# Shaping a nanobody against magnesium-dependent phosphatase P8B7.31

The target is magnesium-dependent phosphatase P8B7.31, from Dikarya: MEARWPRLVVFDLDYTLWPLWVDTHVDPPLKRTQHINQVVDRGGQPLSFYDPVPEILFQLRQNNVKIGAASRTQAPSVAKQALAGLMITPPASQEPPVSALSLFDYMEIYPGSKVAHFRRLAQLSEIPFHDMLFFDDEHRNGT

The starting nanobody, numbered sequentially along its chain: DVQLQASGGGSVQAGGSLRLSCVASQNISNAMLLGWYRQVPGSQRERVALILSRYALYAGSVEGRFTISRDNAKNSIYLQMNNLKPEDSAVYYCRAFFRRTYWGQGTQVTVSS

This is the structural model for those sequences.
Amino acid sequence: MEARWPRLVVFDLDYTLWPLWVDTHVDPPLKRTQHINQVVDRGGQPLSFYDPVPEILFQLRQNNVKIGAASRTQAPSVAKQALAGLMITPPASQEPPVSALSLFDYMEIYPGSKVAHFRRLAQLSEIPFHDMLFFDDEHRNGT
Amino acid sequence: DVQLQASGGGSVQAGGSLRLSCVASQNISNAMLLGWYRQVPGSQRERVALILSRYALYAGSVEGRFTISRDNAKNSIYLQMNNLKPEDSAVYYCRAFFRRTYWGQGTQVTVSS
């Protein structure tokens, strides 16, 4: 387990950071509620990060690891709305929540092949692929 | 559903070592997150160590003393705890995250002066 940390960690969104597809399961717009780590759609359906996600994002930030998003969603604006609307803190923190969007250094959110997303991320970040770590829905079928 | 069985806790004098084990009921090779947390009565459960892919994250209070690892062939997660201190006394819980969180039942660690 003693590898050097990557310079960039890239997350897929749907079923990686939250338990739904924003282009299928969400009736936009998404709006904040009084609850931390929650937005709701027009019909009252909630969207939240999976419970370990806020801690992971803050730990990466604290270790000076860049954070990226790579998503093939058909609803890019809804995905960005979710990231902006989700207010989060580290577990047990007393600090004010921040928008999750503020923790992402790079975002490639649009339909198409993930190859294009990763190529763009490498160009924008100037970080080579061997210094990146990628998380997706554990289904390698989507690459 | 994934079931996690934690073991390896016990009593030890300060400066001693323990190795915690957590056996999963299914393959853990694709878990997004594996980890160990601990809790003392009256407090929130706190992170001790996580595995994110092949990288480990540690709480500052245990860094350099504890090592998290996994053995995918045995569906097991380990926590090697060295140079134990009384403040390490707690119930230790393993965690696995696929699409939802699964917790072990906990194993008590007691470190005496």

Every structure and effect reported here comes from computational prediction, not measurement.

## 1. Met32Phe + Ser53Ile

Binder Met32, in CDR1, rests on target Phe11 and Phe135, while Ser53, in CDR2, lies against target Leu133 and Phe135. If Met32Phe + Ser53Ile is applied, binding is predicted to fall sharply.

The model cannot place this design reliably. A rigid ring and a branched side chain may crowd the same hydrophobic patch, though either swap could be responsible. The starting sequence remains the working design.

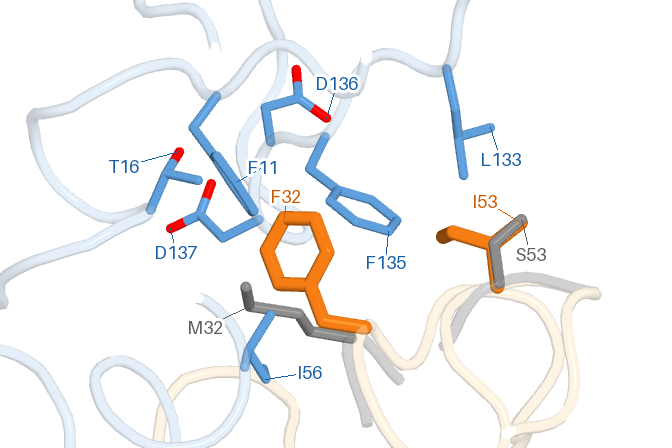
Met32Phe + Ser53Ile near target Phe11, Leu133 and Phe135, with old side chains gray, new ones orange and target residues blue. Each close-up shows one of several predicted models, with close polar atoms joined by dashes; the discussion ignores those that don't recur across predictions.

## 2. Tyr55Phe + Arg95Phe

Binder Tyr55, in CDR2, contacts target Arg4, Trp5, Pro6 and Leu133. Arg95, in CDR3, forms a salt bridge with target Asp51 and touches Pro52. On this prediction, the pair would make binding weaker.

No dependable pose emerges, and neither swap is kept. Phenylalanine cannot form the salt bridge, a plausible cost, but the lost tyrosine hydroxyl may also matter.

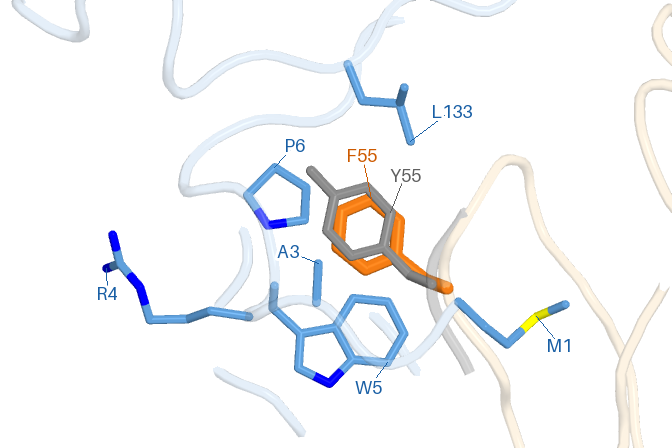
Tyr55Phe beside target Arg4, Trp5, Pro6 and Leu133.

## 3. Leu52Tyr + Thr101Ser

Binder Leu52, in CDR2, sits against target Ile56 and Phe135, and Thr101, in CDR3, hydrogen-bonds to target Asp51. The model suggests that these swaps leave affinity far lower than before.

The binder's placement becomes uncertain, so contacts offer no explanation and neither swap can be singled out. Both are dropped.

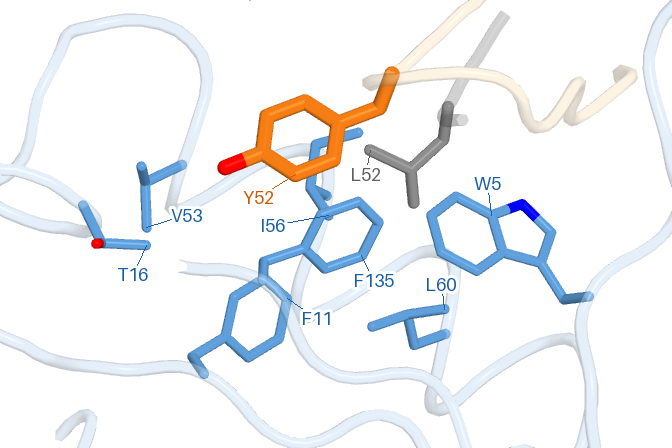
Leu52Tyr among target Trp5, Ile56, Leu60 and Phe135.

## 4. Ala56Leu

Binder Ala56, in CDR2, only grazes target Met1 and Trp5. With leucine in its place, binding is expected to go down.

There is no trustworthy pose to inspect, but a larger side chain may obstruct the loop's approach to the target's N-terminus. Alanine stays.

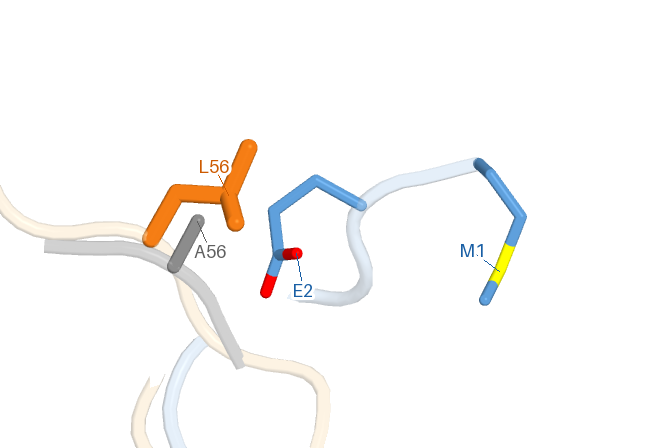
Ala56Leu near target Met1 and Glu2.

## 5. Leu52Trp + Leu57Pro

Both positions lie in CDR2, where binder Leu52 contacts target Ile56 and Phe135, and Leu57 contacts target Trp5 and Gln59. On this prediction, the two swaps would make binding much stronger.

The binder shifts. Its Trp52 reaches target Val9, Ile56, Leu60, Leu133 and Phe135, while Pro57 settles against target Arg4 and Trp5. Binder Arg47 and Leu50 also meet target Trp5, and Arg54 hydrogen-bonds to the backbone of target His130. Binder Arg47 gives up its salt bridge to target Glu55, and Leu33 and Phe97 lose packing against target Ile56 and Tyr50, respectively.

Broader hydrophobic contact, a stiffer loop, or both could explain the gain. This becomes the working design.

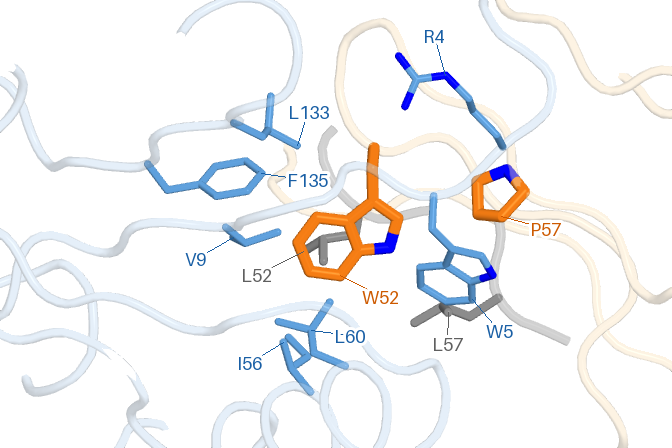
Leu52Trp + Leu57Pro with target Arg4, Trp5, Val9, Ile56, Leu60, Leu133 and Phe135.

## 6. Ser53Thr + Tyr55His

Binder Ser53 now touches target Leu133. Tyr55 lies against target Glu2, Arg4, Trp5, Pro6 and Leu133 and hydrogen-bonds to the His130 backbone. The model suggests that this pair leaves affinity much lower.

The design has no reliable pose and is set aside. Histidine may be too short to replace tyrosine, or threonine's extra methyl may crowd the target.

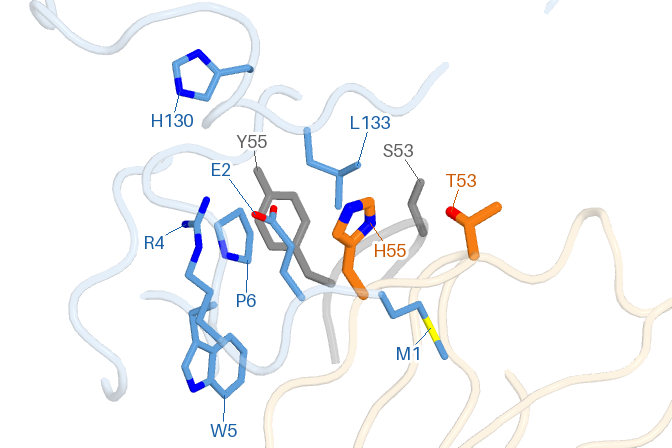
Ser53Thr + Tyr55His, overlaid on the earlier pose, near target Arg4, Trp5, Pro6, His130 and Leu133.

## 7. Trp52Tyr

Binder Trp52 occupies the hydrophobic patch formed by target Val9, Ile56, Leu60, Leu133 and Phe135. If Trp52Tyr is applied, predicted binding goes up.

Tyr52 contacts target Trp5, Gln59, Leu60 and Phe135 and hydrogen-bonds to Gln59, while binder Arg47 leaves target Trp5. A less bulky side chain may fit more comfortably. Tyrosine joins the working design, although it featured in design 3, where binder Thr101 also changed and Pro57 was absent.

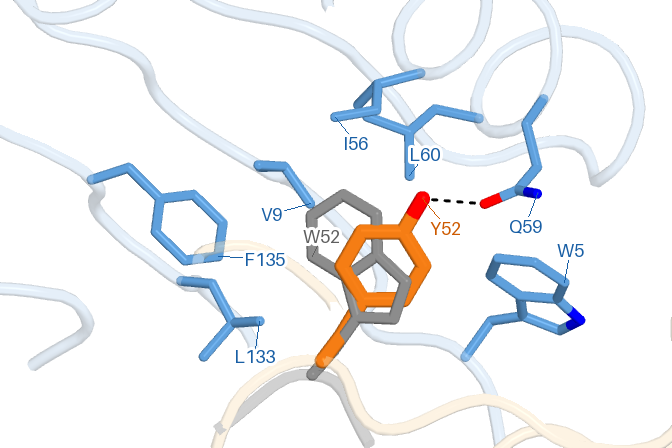
Trp52Tyr among target Trp5, Gln59, Leu60 and Phe135.

## 8. Asn30Ser

Binder Asn30, in CDR1, has no consistent contact with the target. On this prediction, Asn30Ser would make binding essentially no different.

Serine finds no lasting partner either, probably because the position lies outside the interface. The working design keeps asparagine.

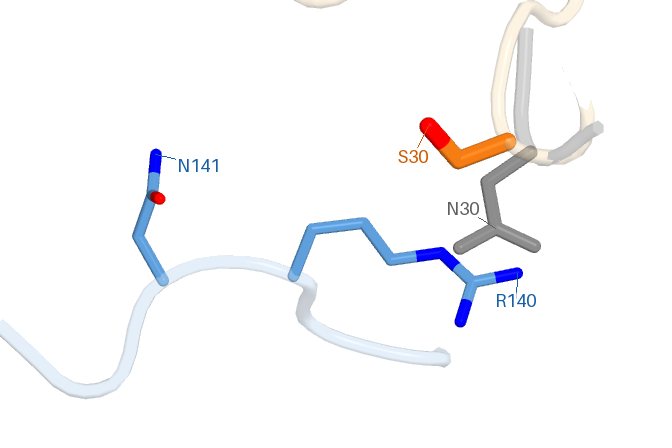
Asn30Ser with target Arg140 and Asn141.

## 9. Leu33Gln

Binder Leu33, in CDR1, now only brushes target Ile56 and Gln59. The model suggests that Leu33Gln leaves affinity higher than before.

Gln33 hydrogen-bonds to target Gln59, and binder Thr101 gains side-chain and backbone hydrogen bonds to target Asp51. An amide that can pair with a polar neighbor seems more useful here than a poorly packed leucine. The swap is carried forward.

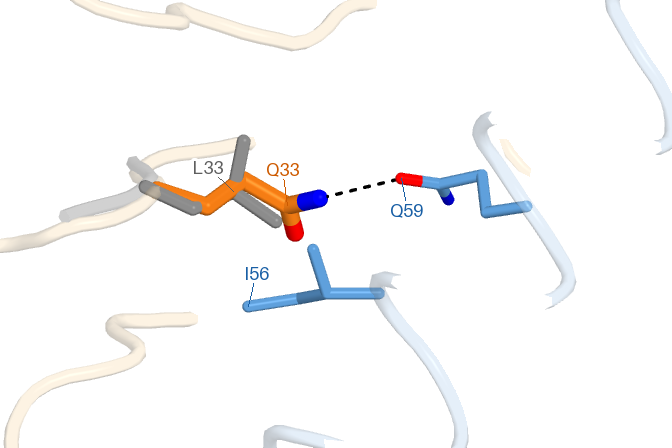
Leu33Gln beside target Ile56 and Gln59.

## 10. Pro57Leu

Binder Pro57 rests against target Arg4 and Trp5. If the original leucine is restored, binding is predicted to go down.

Leu57 touches the same two residues. Elsewhere, binder Arg70 gains contact with target Met1, and binder Tyr58 loses contact with target Ala3. With the direct partners unchanged, proline's advantage probably lies in how it constrains the CDR2 backbone. Proline stays.

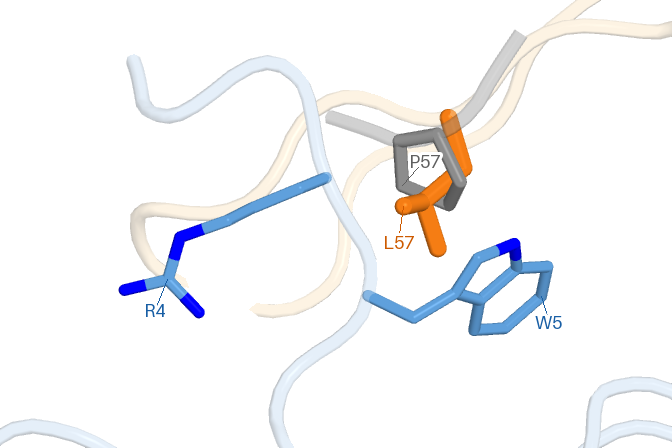
Pro57Leu against target Arg4 and Trp5.

## 11. Pro57Glu + Arg99Leu

Binder Pro57 contacts target Arg4 and Trp5. Arg99, in CDR3, forms a salt bridge with target Asp137, lies against Tyr50, and hydrogen-bonds to Tyr50 and the Tyr15 backbone. On this prediction, the pair would make binding far weaker.

The binder adopts a different pose, with Glu57 just reaching target Arg32 and Leu99 against target Arg61 and Gln62. Losing both a loop constraint and a polar anchor plausibly undoes the earlier arrangement, though their shares are unknown. Neither swap is kept.

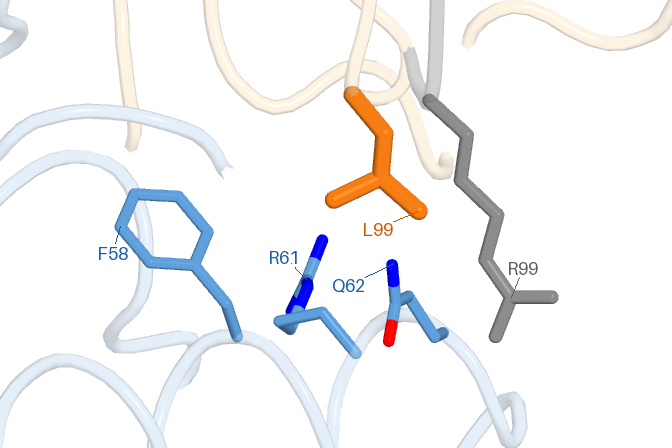
Arg99Leu near target Phe58, Arg61 and Gln62, with the old binder overlaid on the new pose.

## 12. Tyr58Gly

Binder Tyr58, in CDR2, leans on target Ala3. The model suggests that Tyr58Gly leaves affinity far below that of the working design.

No convincing pose remains. One small contact hardly accounts for so large an effect, so glycine may also loosen the loop or remove support within the nanobody. Tyrosine is retained.

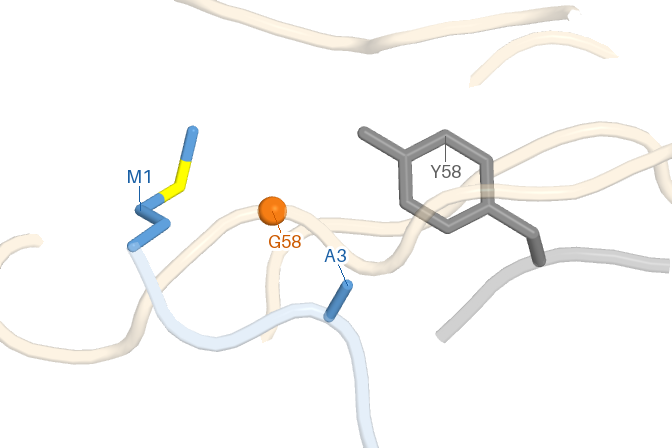
Tyr58Gly, overlaid on the earlier pose, near target Met1 and Ala3.

## 13. Tyr52Asn + Phe97Tyr

Binder Tyr52 contacts target Trp5, Leu60 and Phe135 and hydrogen-bonds to Gln59. Phe97, in CDR3, covers target Pro52, Glu55 and Ile56. If both swaps are applied, binding is expected to drop steeply.

The model cannot settle on a placement. Each swap brings polarity to a largely hydrophobic contact, and either could be costly. Both are discarded.

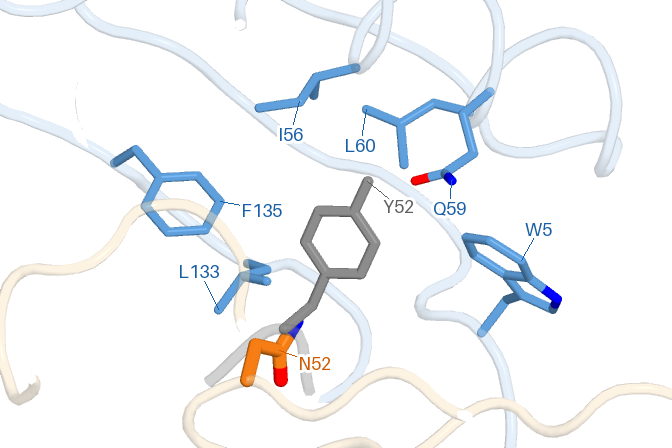
Tyr52Asn, overlaid on the earlier pose, among target Trp5, Gln59, Leu60 and Phe135.

## 14. Arg100His

Binder Arg100, in CDR3, makes only glancing contact with target Asp51 and Pro52. On this prediction, Arg100His would leave binding about the same.

Histidine is equally peripheral. Despite the nearby acid, arginine's charge appears to contribute little. The working design is unchanged.

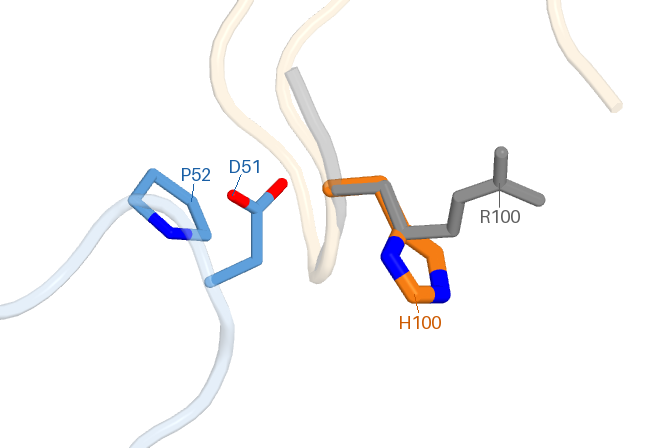
Arg100His near target Asp51 and Pro52.

## 15. Tyr52Leu

Binder Tyr52 sits against target Trp5, Leu60 and Phe135, with a hydrogen bond to Gln59. The model suggests that returning to leucine leaves affinity roughly where it was.

Leu52 retains only the contact with target Trp5, so the ring and its hydrogen bond appear dispensable in this setting. That hints that relief of bulk mattered in design 7, and that proline supplied much of the gain in design 5. The working design keeps tyrosine.

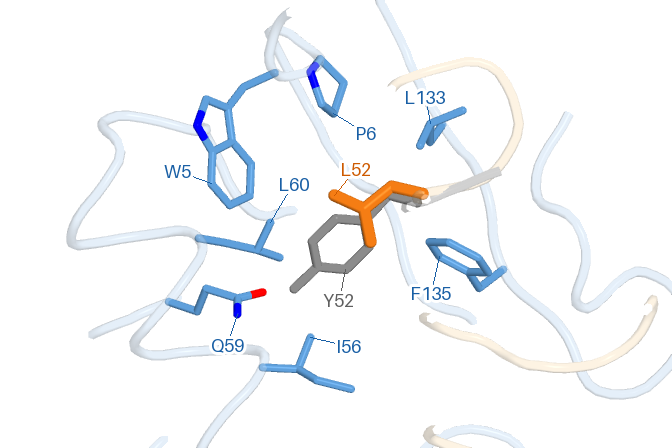
Tyr52Leu among target Trp5, Gln59, Leu60 and Phe135.

## 16. Asn30Ala

Binder Asn30 still has no steady partner on the target. If Asn30Ala is applied, predicted binding stays about flat.

Alanine, like serine, makes no persistent contact, which suggests that this position has little role in recognition. Asparagine stays.

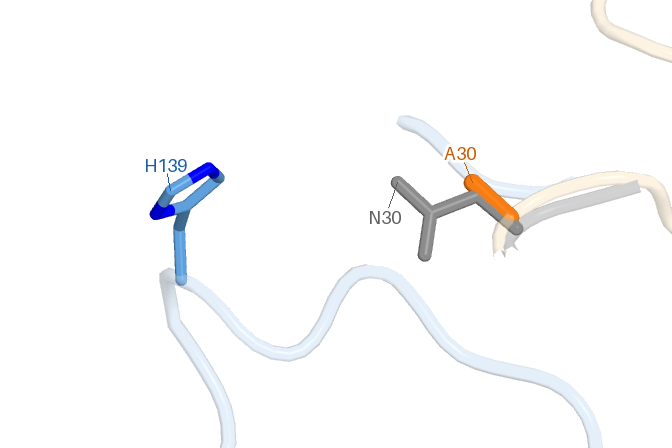
Asn30Ala with target His139.

## What the target wants from a binder

The best design comes from design 9 and carries Leu33Gln + Leu52Tyr + Leu57Pro. Its interface is modelled with confidence, and its predicted binding is much stronger than at the start.

Its sequence is: DVQLQASGGGSVQAGGSLRLSCVASQNISNAMQLGWYRQVPGSQRERVALIYSRYAPYAGSVEGRFTISRDNAKNSIYLQMNNLKPEDSAVYYCRAFFRRTYWGQGTQVTVSS

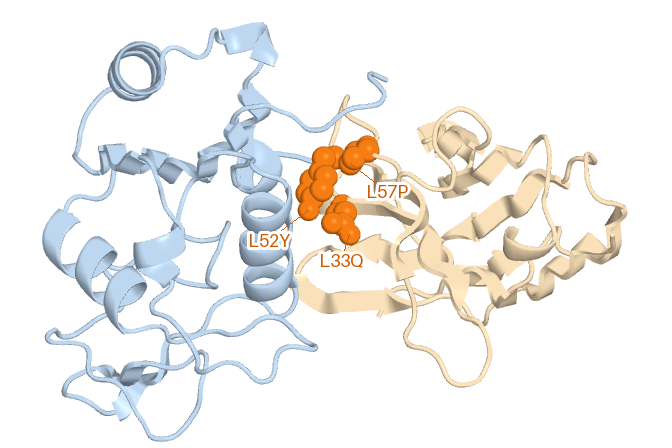
The final complex, with the target pale blue, the binder pale orange and the side chains of Leu33Gln + Leu52Tyr + Leu57Pro as orange spheres.

The predictions favor a well-supported CDR2 lying along the target's N-terminal residues, with small Ala56, rigid Pro57 and aromatic Tyr58. Binder Arg54 and Ala56 make backbone hydrogen bonds with target Glu2, while Tyr55 spans target Trp5, Pro6 and Leu133. Single swaps argue against leucine at binder position 56 or 57 and, strongly, against glycine at 58.

The target's hydrophobic patch seems to prefer moderate bulk. At binder position 52, tyrosine outperforms tryptophan and leucine roughly matches tyrosine. Flexible Met32 covers target Phe11, Ile56 and Phe135, small Ser53 meets Leu133, and Phe97 lies over Pro52 and Ile56.

Around this core, the predictions favor polar partners: binder Gln33 for target Gln59, Arg95 for target Glu55, Arg99 for target Asp137 and Tyr50, and Thr101 for target Asp51. Binder positions 32, 53, 55, 95, 97, 99 and 101 change only in pairs, so their individual needs remain inferences. Added bulk at 32 and 53 and loss of either arginine are still best avoided, whereas positions 30 and 100 tolerate the swaps tried with little predicted effect.